# Mutating a helical minibinder against a bacterial 2Fe-2S protein

The target was a bacterial 2Fe-2S iron-sulfur cluster-binding protein, possibly a single domain of it.

Target sequence: MNADLANQTLGGKVQFEKSGLEASSEGDASLLEIAEASGLTPRHGCRMGICHQCSCRKTSGTVMNRLTGNTSGPGDESIQLCISIPHGPVAIDV

Starting 84-residue minibinder: SNNKLKIIILRRQLKRLKKDFRLMAKEYKKSIRRARRYKRTGYKPKKGDKKYRRYRRDIRRLYYYRLGKRIYRRQKRRLRREIN

Predicted starting complex, target first:
């Protein structure tokens, strides 16, 4: 039972398509935090999902919105890096 | 249902929420102070003034800070209820 909850599976492999970098996340870090840890400096501001300075294109994969708990679809869409947590493998245009 | 693991996850989410708000407040600190001074003194530069962009940014950041504080308080209350 504990393995199943831990195996809901926040985190995953992150492909940064513009930079060519790849990272892995082991939990509930946002894509903004993962990018910063990888040495990237994406645009951001409020870190709270308000100002939309961190919006970017997710080309594939699923993210969870940290504030609502909702998951995205798996496809190409705009997301906010600061509140988006990878939910499995994800590719973003950063 | 595993309440112990659920509580650990919720407490970690609460710690991240507090960190995110602290970082926003730190990033916006000067803008907030300047914007409060503008309101207190009636300062409002005209469009075209060299300081107009900074004025607009500072006002916008004070608004975002107030909204972020509301989000922070609401989410903190929600998470604490779920832990309970």

The site lay mostly on target loops. It included the acidic Asp28 and Glu33, a sulfur-rich stretch from His44 to Cys51, and a segment around Arg66 and Leu67. The binder faced it with two helices. Nothing was measured: all structures and effects on binding were a model's predictions. Each step mutated the incumbent, the best binder design up to that point.

## Step 1: Arg12→Tyr

Binder Arg12, on helix 1, lay against target Asp28 and formed a salt bridge with it. Tyrosine was disfavored by the calculation, and the starting design was kept. No reliable pose emerged, perhaps because a neutral ring could not replace the charge pair.

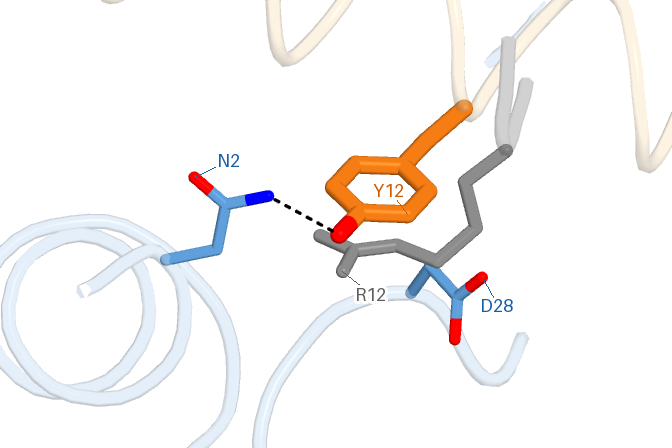
Arg12→Tyr near target Asn2 and Asp28, with the old side chain gray, the new one orange and target residues blue. Each close-up shows one of several predicted models, with close polar atoms joined by dashes; the text goes by what most predictions agree on, which may be fewer bonds.

## Step 2: Arg12→Glu

This mutation reversed the charge facing target Asp28. Predicted binding was reduced. The binder could not be placed with confidence, and repulsion between the two carboxylates was a plausible cause.

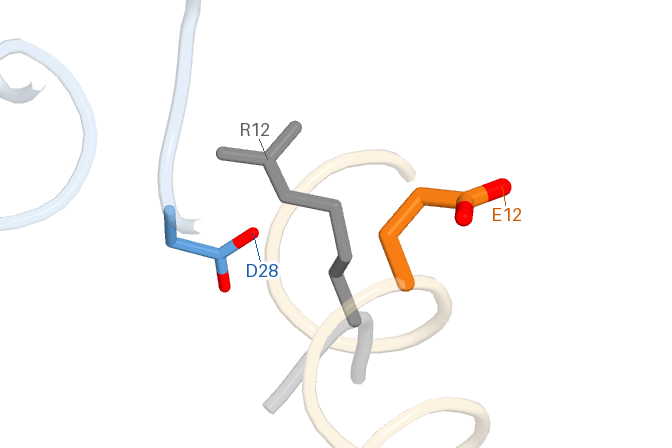
Arg12→Glu beside target Asp28.

## Step 3: Phe21→Ile/Tyr28→Leu

On helix 1, Phe21 grazed target Met48, while Tyr28 rested on target Gly45 and Cys46 and hydrogen-bonded to the Cys46 backbone. The pair was computed to be unfavorable. The pose became uncertain. Leucine cannot make tyrosine's side-chain hydrogen bond, but either mutation could have been responsible.

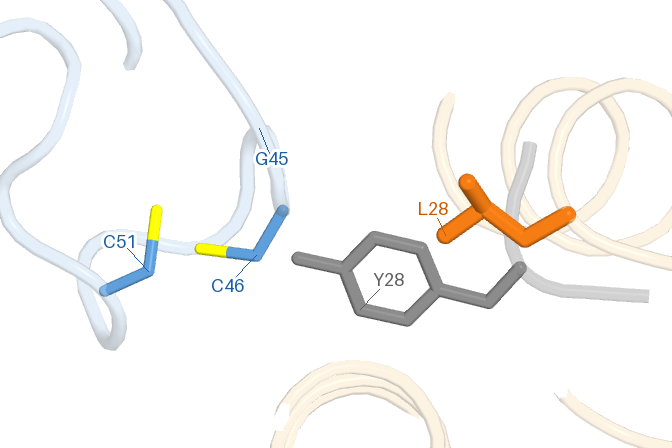
Tyr28→Leu with target Gly45, Cys46 and Cys51, the variant overlaid on the earlier design's pose.

## Step 4: Arg16→Gln

Arg16, on helix 1, formed salt bridges with target Asp28 and Glu33 and touched target Ala29 and the like-charged Arg66. Glutamine was predicted to be deleterious, and left no dependable pose. Losing the acidic partners probably outweighed any relief from repulsion.

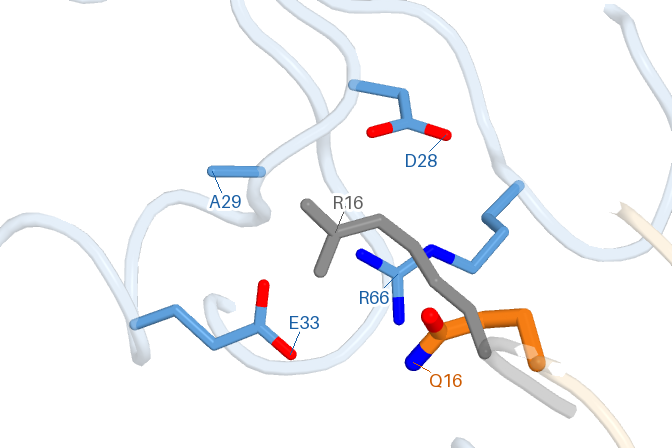
Arg16→Gln among target Asp28, Ala29, Glu33 and Arg66.

## Step 5: Arg12→Gln

A neutral amide replaced the arginine paired with target Asp28. The calculation disfavored it, and the binder's placement was unresolved. Polarity alone apparently could not stand in for the salt bridge in this design.

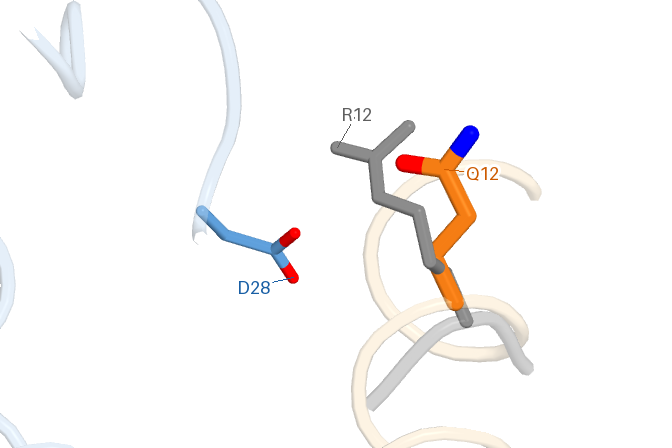
Arg12→Gln next to target Asp28.

## Step 6: Asn2→Tyr/Tyr64→Phe

Binder Asn2, on helix 1, had no persistent target contact, and Tyr64, on helix 2, leaned on target Ile50 and Cys51. Together the mutations reduced predicted binding. Without a trustworthy pose, the contacts could not show whether the added ring or the lost hydroxyl mattered.

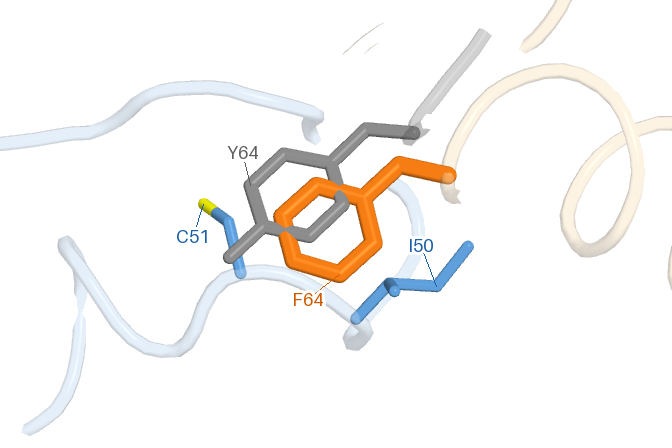
Tyr64→Phe with target Ile50 and Cys51.

## Step 7: Met24→Leu

Met24, on helix 1, sat against target Cys46 and Met48. Leucine was computed to be unfavorable, with no well-defined complex. Although also hydrophobic, its branched side chain may have fitted this loop less well than flexible methionine.

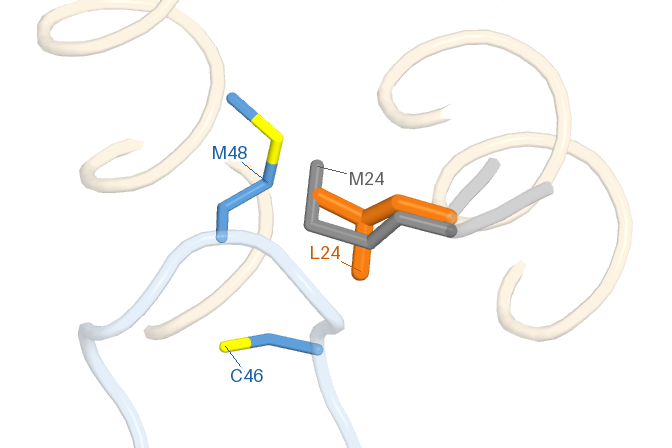
Met24→Leu beside target Cys46 and Met48.

## Step 8: Leu67→Gln/Ile71→Phe

On helix 2, binder Leu67 touched target Ile50, and Ile71 touched target Met48 and Ile50. The combination was predicted to be deleterious. No convincing pose resulted, which could reflect a polar amide on a nonpolar patch, crowding by the ring, or both.

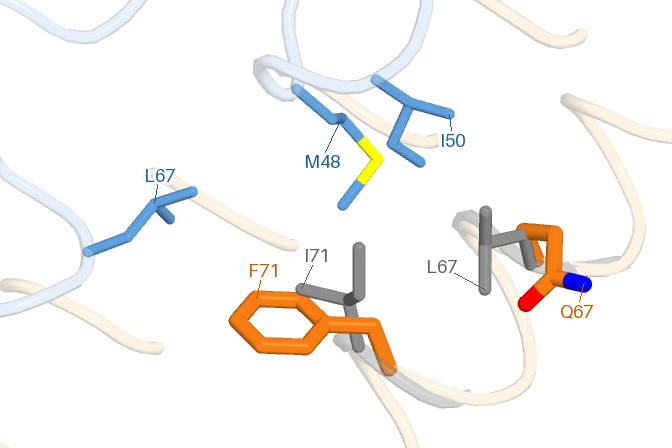
Binder Leu67→Gln/Ile71→Phe with target Met48, Ile50 and Leu67.

## Step 9: Tyr64→Lys

Lysine replaced the ring lying on target Ile50 and Cys51. Predicted binding was reduced, and the pose was unreliable. A flexible, charged side chain probably covered this nonpolar surface poorly.

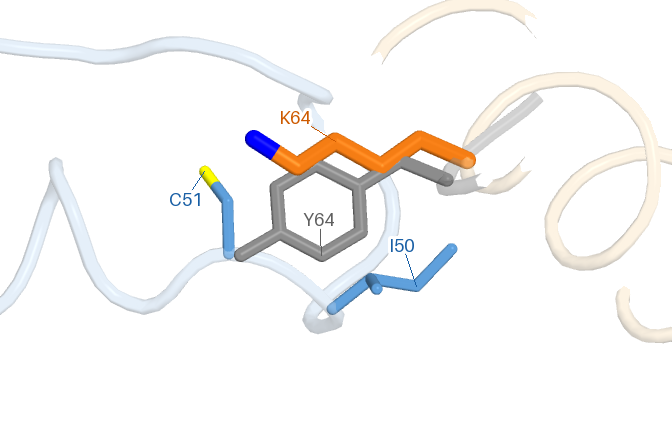
Tyr64→Lys near target Ile50 and Cys51.

## Step 10: Met24→Phe

An aromatic ring replaced the methionine touching target Cys46 and Met48. It was disfavored by the calculation, so the starting design remained the incumbent. The model found no secure placement, possibly because the rigid ring could not follow the loop's contour.

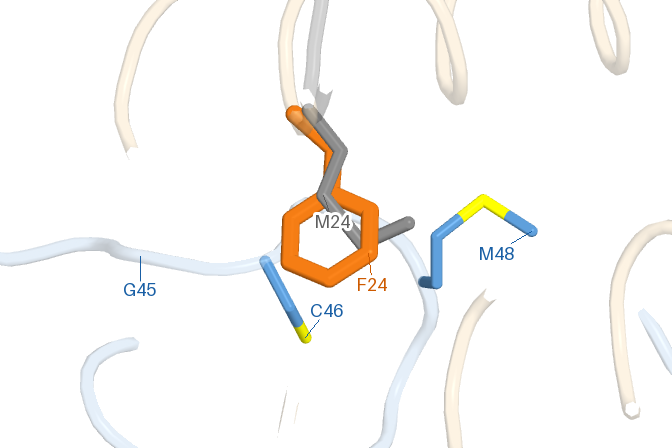
Met24→Phe with target Gly45, Cys46 and Met48.

## Step 11: Arg22→Lys

Arg22, on helix 1, had no lasting contact with the target, and lysine preserved its charge. Predicted binding was greatly improved, and this variant became the incumbent.

Lys22 made no regular contact either. Elsewhere, binder Leu17 gained packing against target Met48 and Leu67, and binder Asp20 gained a salt bridge with target Arg47. Binder Tyr28 lost its packing against target Gly45 and Cys46. The effect was presumably indirect, since contacts at position 22 did not explain it.

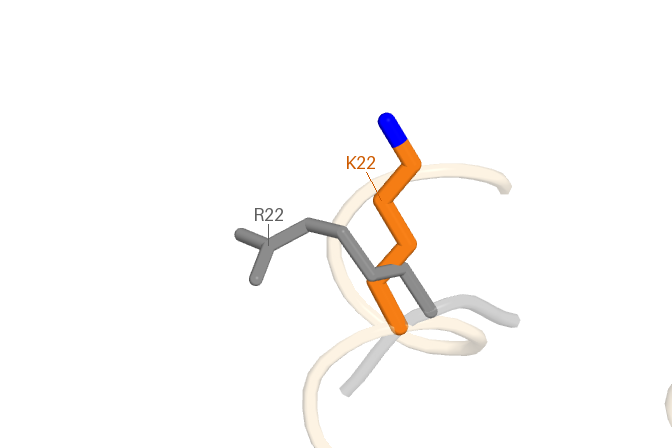
Arg22→Lys, with no target residue close enough to draw.

## Step 12: Arg12→Asn/Asp20→Asn

In the incumbent, Arg12 touched target Asp28 but no longer formed the salt bridge. Asp20, also on helix 1, paired with target Arg47 and Arg66 while lying near the like-charged Glu33. The double mutation was computed to be favorable and was carried forward.

Asn12 only brushed Asp28. Asn20 gave up the salt bridges, stayed against Arg47 and hydrogen-bonded to Glu33, while binder Ile71 lost contact with target Met48. An amide, which both donates and accepts hydrogen bonds, may suit this patch of mixed charge, though neither mutation was tested alone.

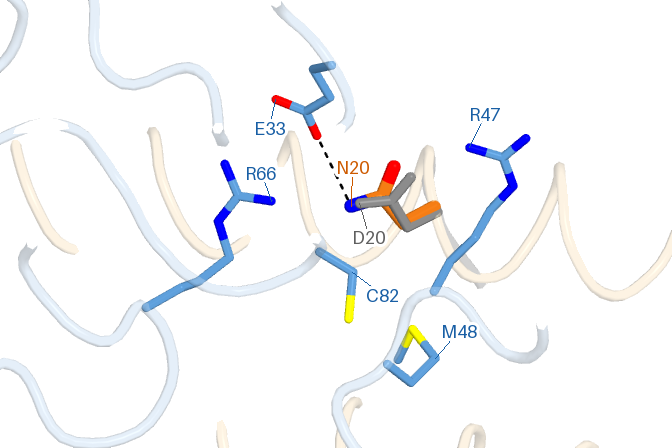
Asp20→Asn among target Glu33, Arg47, Met48, Arg66 and Cys82.

## Step 13: Glu27→Arg

Glu27, on helix 1, formed a salt bridge with target Arg47. Reversing its charge was predicted to be beneficial, and the mutation joined the incumbent. Arg27 lay against target His44 and hydrogen-bonded to it, and binder Asn20 gained a hydrogen bond to Arg47. These contacts likely more than repaid the lost charge pair, with arginine's length helping it reach the histidine.

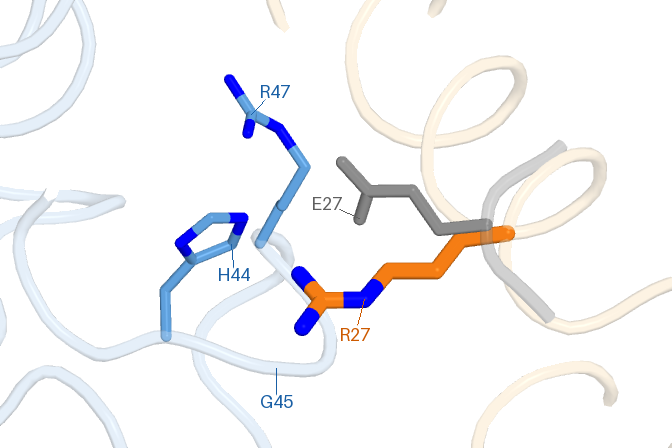
Glu27→Arg with target His44, Gly45 and Arg47.

## Step 14: Arg16→Gln

This mutation was repeated on the new incumbent, where Arg16 still bridged target Asp28 and Glu33 and touched Ala29 and Arg66. The calculation strongly disfavored it. The binder adopted a different pose, with Gln16 against target Ile50, suggesting that arginine's salt bridges had helped position helix 1.

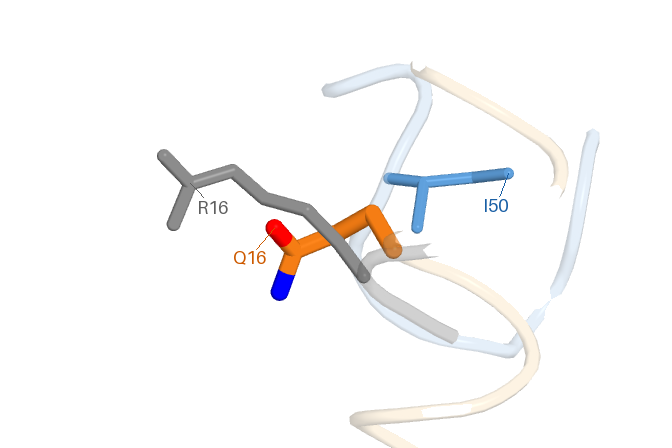
Arg16→Gln with target Ile50, the old binder overlaid on the new pose.

## Step 15: Met24→Trp

Met24 still rested on target Cys46 and Met48. With tryptophan, predicted binding was sharply reduced. Trp24 kept both partners, and binder Asn20 gained a hydrogen bond to the target Arg47 backbone. However, binder Asn12, Arg16 and Leu17 lost packing against target Asp28, Ala29 and Met48, respectively. The bulky indole may have levered that stretch of helix away.

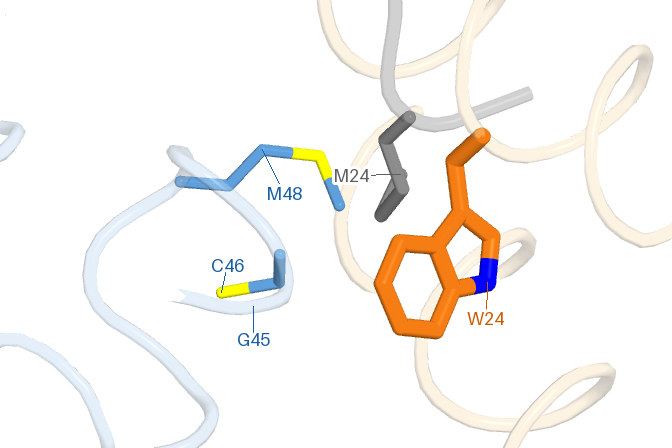
Met24→Trp beside target Gly45, Cys46 and Met48.

## Step 16: Leu23→Phe

Leu23, on helix 1, lay against target Arg47. Phenylalanine was computed to be unfavorable and was not kept. It also touched Arg47, and binder Ile71 regained contact with target Met48, so the contacts left the result unexplained.

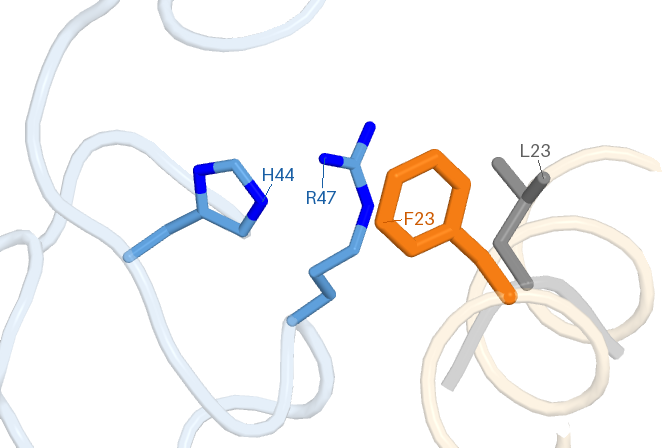
Leu23→Phe near target His44 and Arg47.

## Step 17: Gly68→Phe

Gly68, on helix 2, made only glancing contact with target Met48 and Ile50. Phenylalanine was predicted to be strongly deleterious, and the incumbent stood. Phe68 met target Met48 and Leu67 in a changed pose, probably because the original arrangement left no room for a ring.

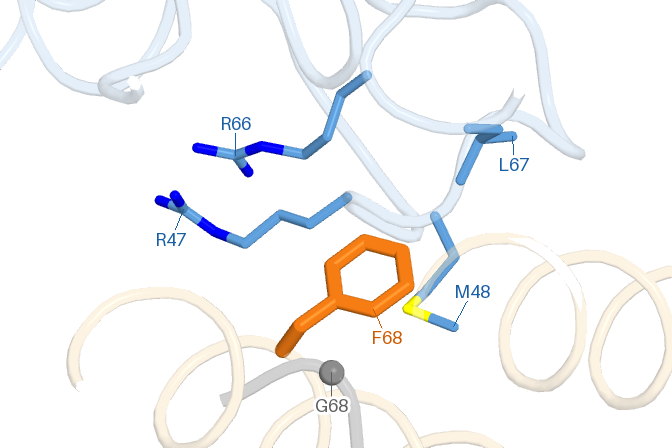
Gly68→Phe with target Arg47, Met48, Arg66 and Leu67, the old binder overlaid on the new pose.

## The resulting design

The best design carried Arg12→Asn/Asp20→Asn/Arg22→Lys/Glu27→Arg. Its predicted binding was greatly improved over the start, and its interface was modelled with confidence.

Final sequence: SNNKLKIIILRNQLKRLKKNFKLMAKRYKKSIRRARRYKRTGYKPKKGDKKYRRYRRDIRRLYYYRLGKRIYRRQKRRLRREIN

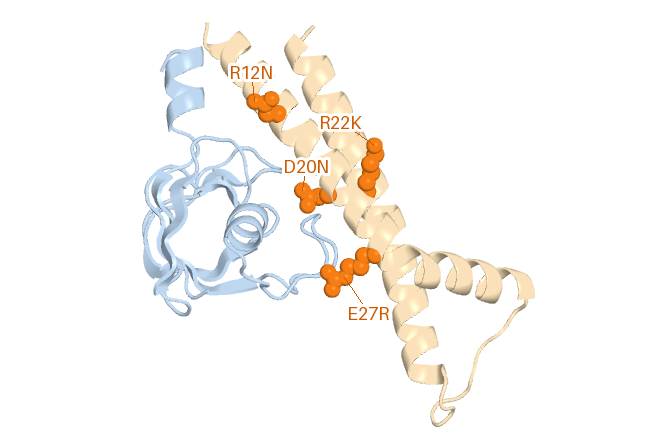
The whole final complex, with the target pale blue, the binder pale orange and side chains that differ from the start as orange spheres.

## What the predictions favored for this target

On binder helix 1, the predictions favored arginine at 16 to bridge target Asp28 and Glu33, and flexible methionine at 24 against target Cys46 and Met48. They also favored arginine at 27 to reach target His44, and leucine over phenylalanine at 23. Lysine at 22 gave the largest computed gain without steadily touching the target. Asparagines at 12 and 20 were favored as a pair, although other replacements of Arg12 had been disfavored in the starting design.

Nonpolar contacts filled out the modelled interface: binder Leu17 and Phe21 met target Met48, and binder Tyr64, Leu67 and Ile71 covered target Ile50. Binder Gln13, Tyr28, Gln75 and Arg78 hydrogen-bonded to the target backbone. Support for these positions was weaker, since most were never mutated alone. The loss of a reliable pose throughout the first ten steps may also have reflected a fragile starting complex.

The predictions argued against branched or aromatic replacements for binder Met24, and most strongly against tryptophan there, a bulky ring in place of Gly68, or a neutral amide in place of Arg16.